The target is a bacterial DNA polymerase subunit beta, possibly just one domain of it.

Target sequence: MNKSEALRFFEEHRQVLVGRFGIKRLALFGSVVRDQADKDSDLDVLVEFEPGNPYRRYFDLLFYLEDQLHCPIDLVCADAVRPQILPYIEKEALYVA

Starting binder: SNEEFIESFKEEALVAFQNVQNFSEAKRELRKLVEKLEKINREVGLDEETVDKVYKYFFRMFQRKKARFGFRNPGFRDSALDEDLEEEEYLQ

In silico complex, binder last:
Amino acid sequence: MNKSEALRFFEEHRQVLVGRFGIKRLALFGSVVRDQADKDSDLDVLVEFEPGNPYRRYFDLLFYLEDQLHCPIDLVCADAVRPQILPYIEKEALYVA
Amino acid sequence: SNEEFIESFKEEALVAFQNVQNFSEAKRELRKLVEKLEKINREVGLDEETVDKVYKYFFRMFQRKKARFGFRNPGFRDSALDEDLEEEEYLQ
Repeated sequence: MNKSEALRFFEEHRQVLVGRFGIKRLALFGSVVRDQADKDSDLDVLVEFEPGNPYRRYFDLLFYLEDQLHCPIDLVCADAVRPQILPYIEKEALYVA
Repeated sequence: SNEEFIESFKEEALVAFQNVQNFSEAKRELRKLVEKLEKINREVGLDEETVDKVYKYFFRMFQRKKARFGFRNPGFRDSALDEDLEEEEYLQ
């Protein structure tokens, strides 16, 4: 999965993703955003959910993305990441919703 | 009882994750657990708190496996799992 393919998917599916999973913000990061991904690289996704219990929605979104994109997904929930790590992710984050 | 149900799923998750060797296997086992939980929920109508507690446990187990395999977010920690510590000092 390269950067262009990922961006196209998220642009085309933005409304479905936000509405279906209750997403406040969604971003890509990691090797795909840096244009350093190969065909076996995971797609790194940062999600911030609207208020409410996130655990069910986390897995719903994870499996939805894997089923749609047919590549390994590393889904990171912003509310559950250690605070000292989040700035490093946000530094390269490319927000798509 | 709801507590027995939650404990049975916690035990099932623990057994399922005992032998996974990589992140892909962990995701595959989680998908099976999630599908089973949702099937039972559709058939029985579990209360939301019970479902949420099981999903929270699945999330905790999954994050621990991600960290153990050194996957892309090795410093990642769920605040609800706040037991980790030195082995997870990732962004050094």

All structures here are computed, and each outcome reflects how a prediction model scores that variant's interface, with nothing measured.

Step 1 is R31M/R72L, with the starting binder as the reference. Binder Arg31, in helix 2, rests against target Phe63 and forms salt bridges with target Glu66 and Asp67, while the binder's loop residue Arg72 only grazes target Ser41, Asp42 and Asp74. The variant underperforms badly in silico. Met31 keeps the Phe63 contact but cannot pair with the acids, and Leu72 loses touch. The missing salt bridges are the likeliest cause, though both changes remove positive charge near acidic residues.

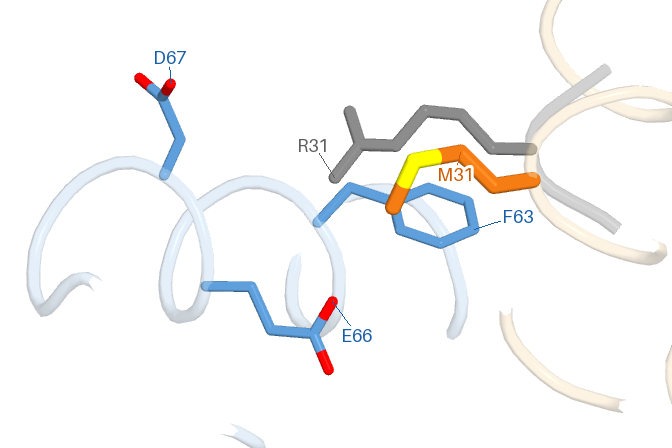
R31M beside target Phe63, Glu66 and Asp67, with the old side chain gray, the new one orange and target residues blue. Dashes in these pictures mark polar contacts in a single prediction; some don't hold up in repeat predictions, and the text doesn't count them.

Step 2, F71G/F76V, replaces two rings in the binder's loop: Phe71 lies against target Asp42 and Asp74, and Phe76 against target Ala80. The score hardly moves. Neither replacement holds a contact, which suggests that these rings contribute little.

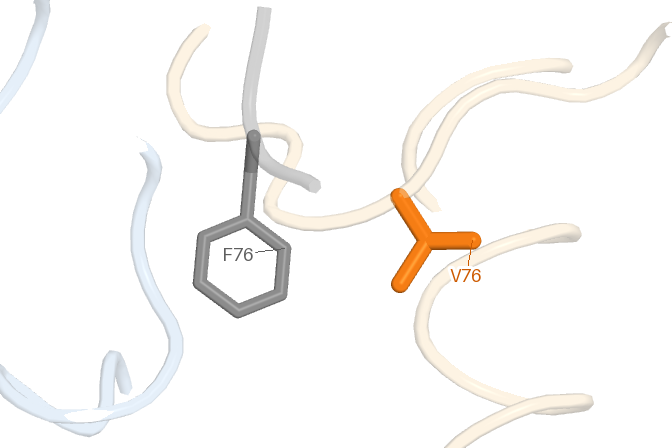
F76V, with the old binder laid onto the new pose and no target residue near enough to draw.

Step 3 is K27A/F58E. Binder Lys27, in helix 2, runs along target Leu62 and Glu66, pairs with the Glu66 carboxylate and hydrogen-bonds to the backbone of target Ile73. Binder Phe58, in helix 3, touches target Phe59. By the score, the result is far inferior. Ala27 reaches nothing, and Glu58 puts a charge against the target's ring. The binder shifts, and its Glu38 trades a salt bridge with target Arg56 for a spot near the like-charged target Asp60. Either change could be responsible.

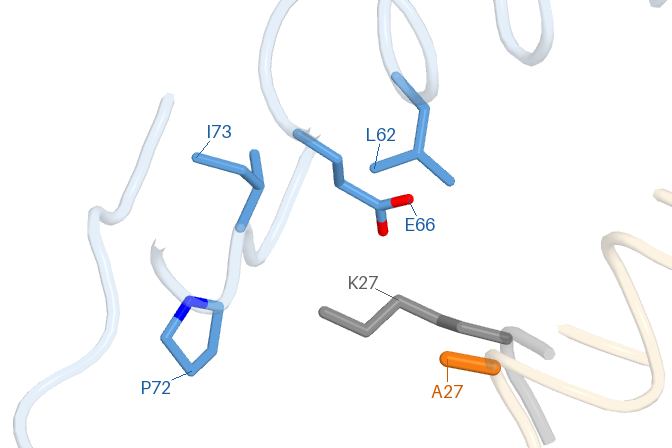
K27A with target Leu62, Glu66, Pro72 and Ile73.

In step 4, E38Q/F71M, the binder gives up helix 2's Glu38, the partner of target Arg56, and Phe71, next to target Asp42 and Asp74. It performs on a par with the reference. In a shifted pose, Gln38 hydrogen-bonds to target Asp60 and Met71 makes no lasting contact. The salt bridge seems replaceable, perhaps because a neutral amide can find another polar partner.

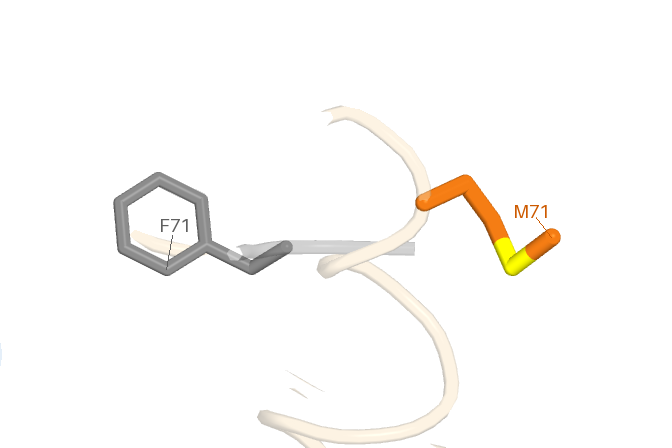
F71M, with the old binder overlaid on the new pose and no target residue close enough to show.

Step 5 is V34I/K56Y. Binder Val34, in helix 2, touches target Phe63, and binder Lys56, in helix 3, lies along target Tyr55. The score is essentially unchanged. Ile34 now meets target Phe59, and Tyr56 keeps the lysine's partner, so the variant probably just exchanges comparable nonpolar contacts.

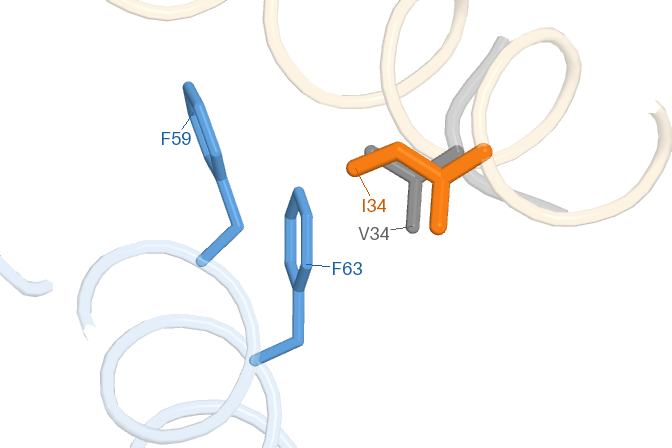
V34I with target Phe59 and Phe63.

Step 6 combines K56P/R72K/D78Q. Binder Lys56 contacts target Tyr55, which the binder's loop residue Asp78 also brushes, and binder Arg72 skims target Ser41, Asp42 and Asp74. This design underperforms in silico. Pro56 still meets target Tyr55, Lys72 grazes target Asp44, and Gln78 is out of contact. The binder moves, losing among other things the bridge from its Arg31 to target Glu66. Proline lacks the backbone NH that a helix uses for hydrogen bonding, so a disturbed helix 3 is a plausible cause.

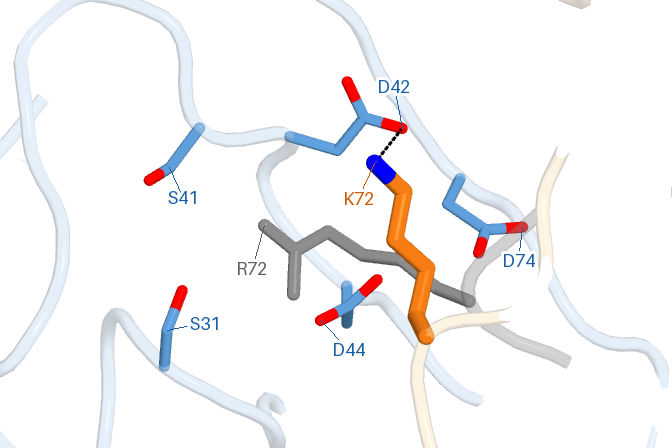
R72K among target Ser31, Ser41, Asp42, Asp44 and Asp74.

Step 7, K56W/F71H/R72H, changes binder Lys56, beside target Tyr55, and binder Phe71 and Arg72, both near target Asp42 and Asp74. It comes out level with the reference. Trp56 keeps the tyrosine contact, His71 hydrogen-bonds to target Asp42, and His72 just reaches target Asp74. Arg72 thus looks dispensable, which points further toward position 31 as the trouble in step 1.

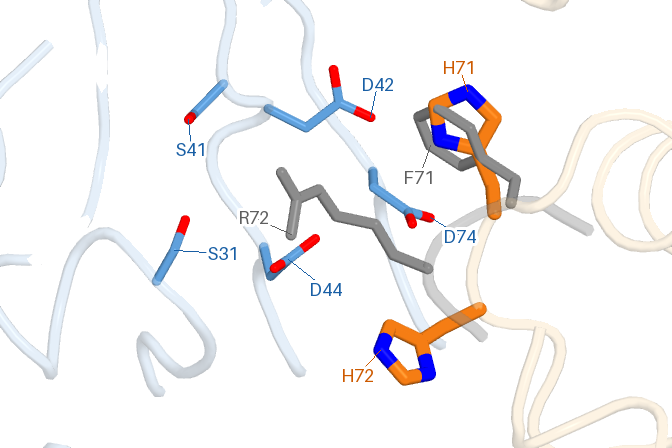
F71H and R72H near target Ser41, Asp42, Asp44 and Asp74.

Step 8 is F58Y/F71Y/R77L. Binder Phe58 touches target Phe59, binder Phe71 touches target Asp42 and Asp74, and the binder's loop residue Arg77 sits against the like-charged target Arg82. The score registers no real difference. Both tyrosines preserve the old packing, Tyr71 adds a hydrogen bond to target Asp42, and Leu77 leaves the interface. The contacts don't explain why an extra bond and less repulsion bring no gain.

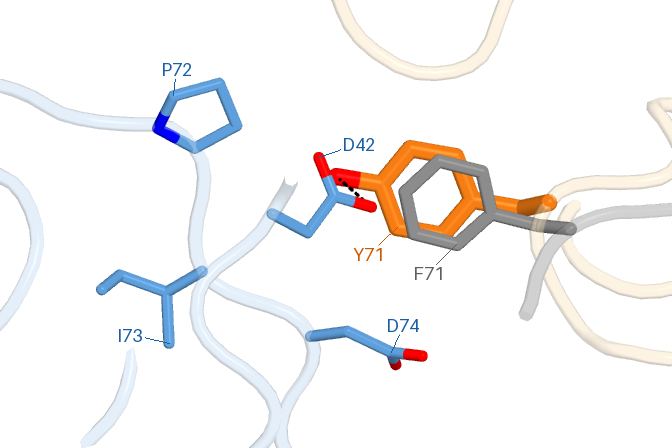
F71Y with target Asp42, Pro72, Ile73 and Asp74.

Step 9 is F62Y/F71A. Binder Phe62, in helix 3, nestles among target Tyr58, Phe59 and Leu62, while binder Phe71 borders target Asp42 and Asp74. The variant ties with the reference in silico. Despite some repositioning, Tyr62 retains all the ring's partners, so there appears to be room for a hydroxyl. Ala71 touches nothing, apparently at no cost.

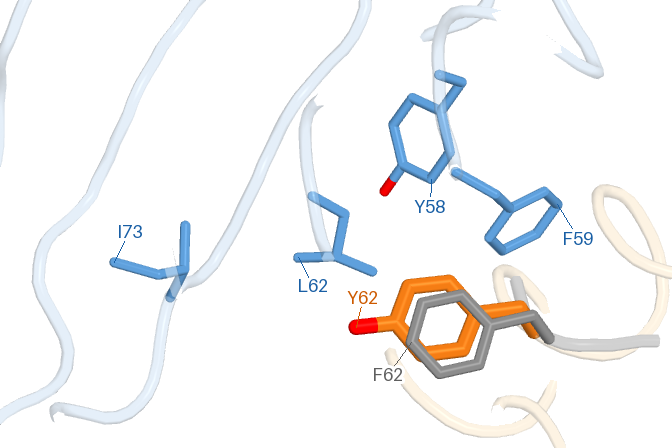
F62Y with target Tyr58, Phe59, Leu62 and Ile73.

Step 10 brings F23I/F59M/K66T. Binder Phe23, in helix 2, brushes target Ile73. In helix 3, binder Phe59 contacts target Tyr55, Tyr58, Phe59 and Ala80, and binder Lys66 pairs with target Asp74 and hydrogen-bonds to the backbone of target Leu75. The score stays about where it was. The binder resettles, with Ile23 and Thr66 out of contact and Met59 still against the target's aromatic rings. Flexible, nonpolar methionine seems an adequate substitute, and Lys66 looks less essential than its bonds suggest.

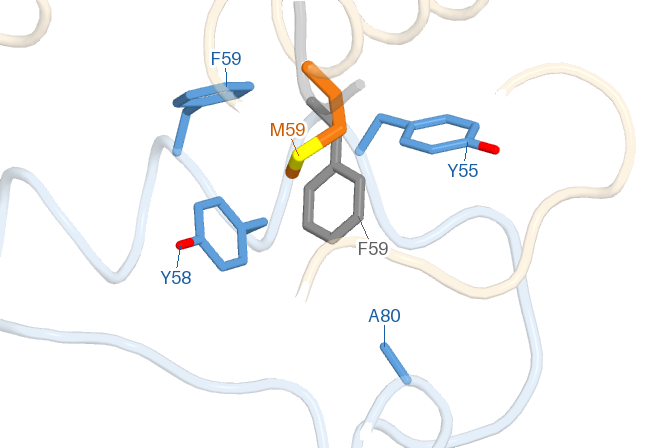
F59M with target Tyr55, Tyr58, Phe59 and Ala80.

Step 11 is R31S/K66E/F71V. Binder Arg31 contacts target Phe63, Glu66 and Asp67, binder Lys66 bonds to target Asp74 and Leu75, and binder Phe71 adjoins target Asp42 and Asp74. This one underperforms by a wide margin in silico. Ser31 keeps only the Phe63 contact, Glu66 of the binder faces the negative charge of target Asp74, and Val71 has no partner. Losing the Arg31 salt bridges probably hurts again, and the new repulsion may add to it.

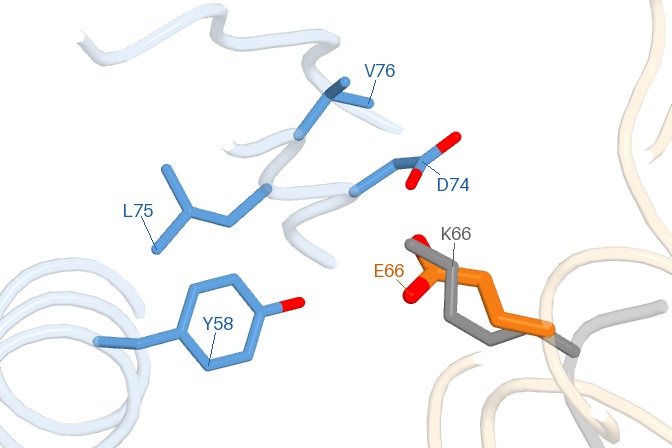
K66E with target Tyr58, Asp74, Leu75 and Val76.

In step 12, L30W/Y55I, helix 2's Leu30 touches target Phe59 beforehand, and the binder's own Tyr55, in helix 3, covers target Tyr55, Arg56 and Phe59. The variant is greatly inferior by the score. Both new residues keep the same partners, though the pose changes, so the contacts alone don't account for the drop. One possibility is that tryptophan is too bulky for the space beside target Phe59.

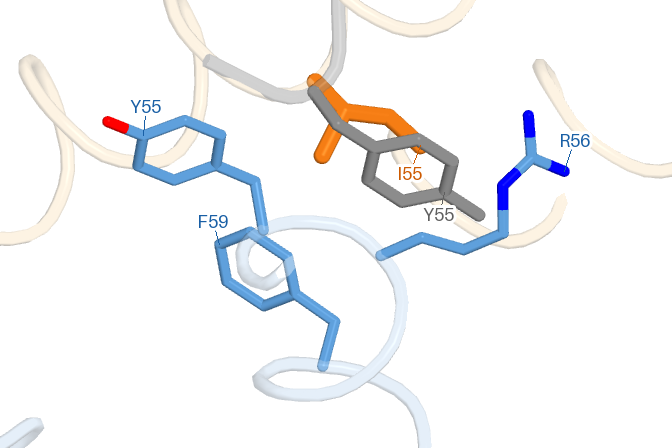
Y55I with target Tyr55, Arg56 and Phe59.

Step 13 is L30A/K56Y/F76S, replacing the binder residues that touch target Phe59, Tyr55 and Ala80, respectively. It outperforms the starting binder in silico and becomes the reference. Ala30 and Tyr56 keep their predecessors' partners, while Ser76 is free of the target. K56Y and a smaller residue at 76 each appeared earlier in neutral variants, hinting that Ala30 helps, perhaps by letting helix 2 fit more comfortably against the target's ring. No variant tests it alone.

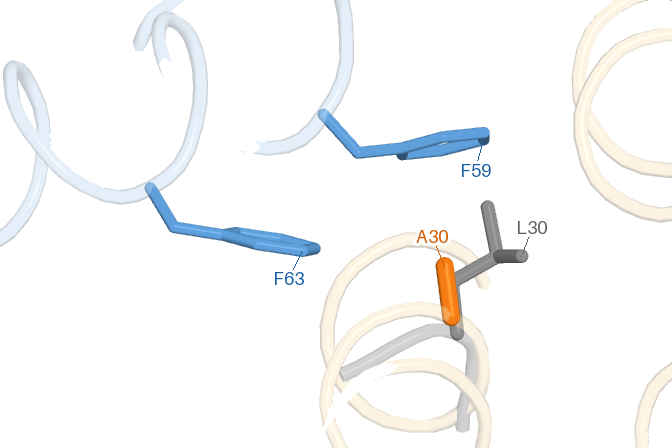
L30A with target Phe59 and Phe63.

Step 14 adds Y55V/F59H/A80K to that design. Binder Tyr55 contacts target Tyr55, Arg56 and Phe59, binder Phe59 contacts target Tyr55, Tyr58, Phe59 and Ala80, and binder Ala80 is in a loop with no regular partner. The score is much the same. In an adjusted pose, Val55 keeps its neighbors, His59 loses only target Ala80, and Lys80 stays unengaged. Smaller side chains seem able to cover this patch, which makes Trp30 the stronger suspect in step 12.

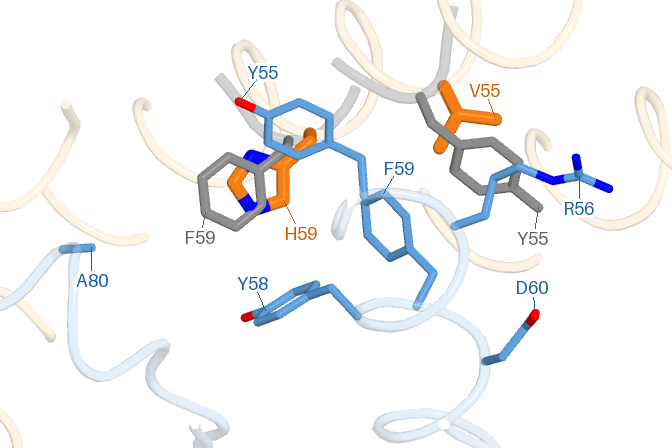
F59H and Y55V with target Tyr55, Arg56, Tyr58, Phe59, Asp60 and Ala80.

Step 15 is Y55V/F58D/K66H, all in helix 3. Binder Tyr55 and Phe58 share target Phe59, the tyrosine also reaching target Tyr55 and Arg56, and binder Lys66 bonds to target Asp74 and Leu75. In silico, the variant underperforms severely. Val55 keeps its contacts, Asp58 meets target Phe59, and His66 disengages. As the binder moves, its Arg68 finds target Asp44 and Asp74, but its Arg31 loses target Glu66. Since Val55 and the loss of Lys66 were each tolerated before, the acid against a nonpolar ring is the probable culprit, echoing step 3.

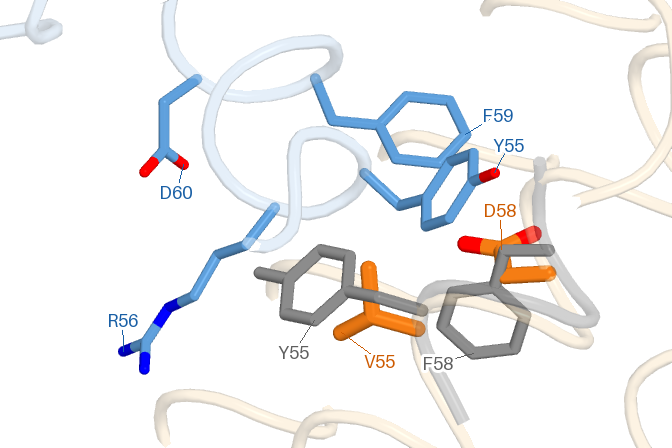
Y55V and F58D with target Tyr55, Arg56, Phe59 and Asp60.

Step 16 is K27Y/E38W/Y56V. Binder Lys27 engages target Leu62, Glu66 and the Ile73 backbone, binder Glu38 pairs with target Arg56, and binder Tyr56 leans on target Tyr55. The score puts this design far below the reference. Tyr27 lies against target Leu62, Phe63 and Glu66 without the lysine's polar bonds, Trp38 merely touches target Arg56, and Val56 keeps its partner. Binder Ala30 also loses target Phe59. Removing Lys27 is a likely cause, as in step 3, though the other changes may contribute.

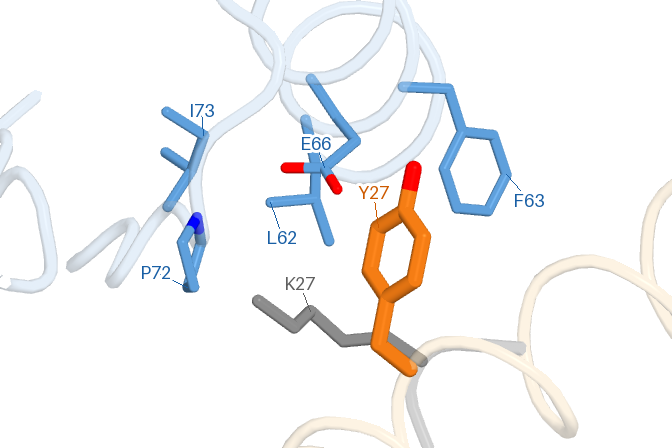
K27Y with target Leu62, Phe63, Glu66, Pro72 and Ile73.

Step 17, Q63I/G70R, falls in helix 3, where binder Gln63 hydrogen-bonds to target Tyr58 and binder Gly70 has no lasting contact. The variant is superior by the score and takes over as the reference. Ile63 only skims target Tyr58, but Arg70 forms salt bridges with target Asp42, Asp44 and Asp74. The pose adjusts, and binder Lys66 now also rests against Asp74. A long, positive side chain suits this acidic cluster and probably explains the gain, although it is not separated from Q63I.

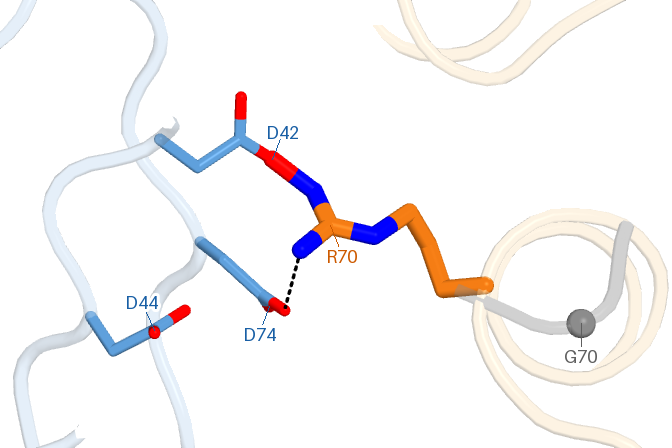
G70R with target Asp42, Asp44 and Asp74.

Step 18 is Q21G/V34I/P74D. Binder Val34 now touches both target Phe59 and Phe63, while the binder's loop residues Gln21 and Pro74 have no stable partners. The result matches the reference in silico. Ile34 contacts only target Phe59, and the loop positions remain unengaged. As in step 5, the extra carbon seems to offer nothing.

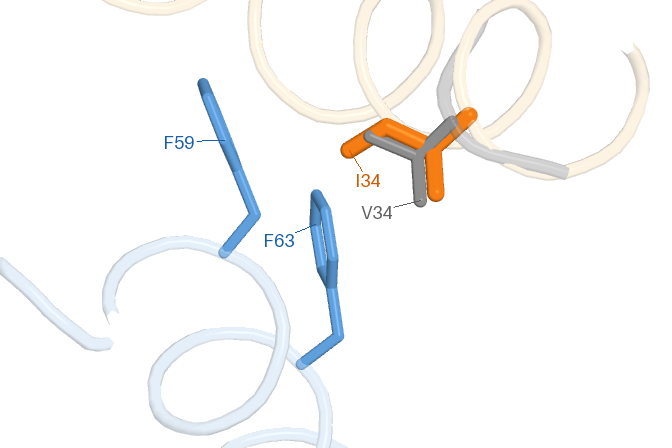
V34I next to target Phe59 and Phe63.

Step 19, G75M/R77N, changes the binder's loop residues Gly75 and Arg77, neither of which holds on to the target in the reference. The score is practically unaltered. The pose moves, but Met75 and Asn77 find no consistent partners either, presumably leaving the main interface to set the result.

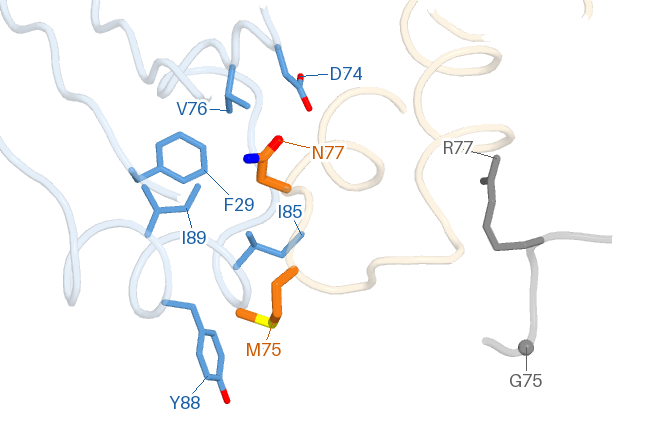
R77N and G75M, with the old binder laid onto the new pose, alongside target Phe29, Asp74, Val76, Ile85, Tyr88 and Ile89.

The best design is the one from step 17, carrying L30A/K56Y/Q63I/G70R/F76S. It outperforms the start in silico, and its interface is predicted with confidence.

Final binder: SNEEFIESFKEEALVAFQNVQNFSEAKREARKLVEKLEKINREVGLDEETVDKVYYYFFRMFIRKKARFRFRNPGSRDSALDEDLEEEEYLQ

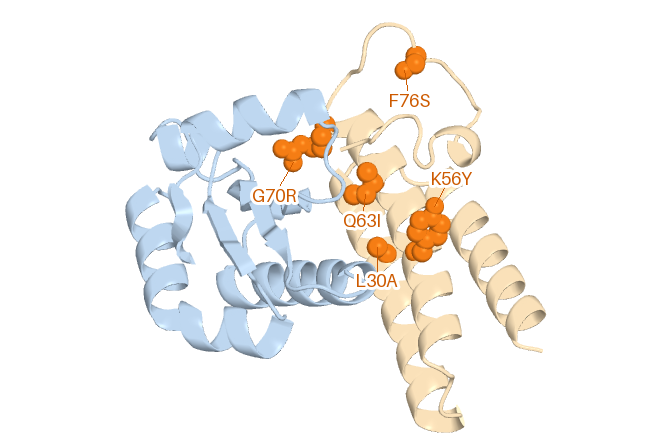
The final complex, with the target pale blue, the binder pale orange and side chains that differ from the start as orange spheres.

For this target, the predictions favor a binder that covers the nonpolar patch of target Tyr55, Tyr58, Phe59, Leu62 and Phe63 and offers positive charge to the acids beside it. On the binder, keep Lys27 for target Glu66 and the Ile73 backbone, and Arg31 for target Phe63 and Asp67. Every variant lacking either fares much worse, though always with other changes present. Arg70 suits the cluster of target Asp42, Asp44 and Asp74, with Lys66 as optional support.

Over the patch, the favored binder has a small residue at 30, valine or isoleucine at 34, and phenylalanine or tyrosine at 58 and 62. There is more latitude at 55 (tyrosine or valine), 56 (tyrosine, tryptophan or lysine) and 59 (phenylalanine, methionine or histidine), and the loop changes from 71 onward appear to matter little. The predictions argue against an acid at binder position 58 and, less directly, against an acid at 66, tryptophan at 30 and proline within helix 3.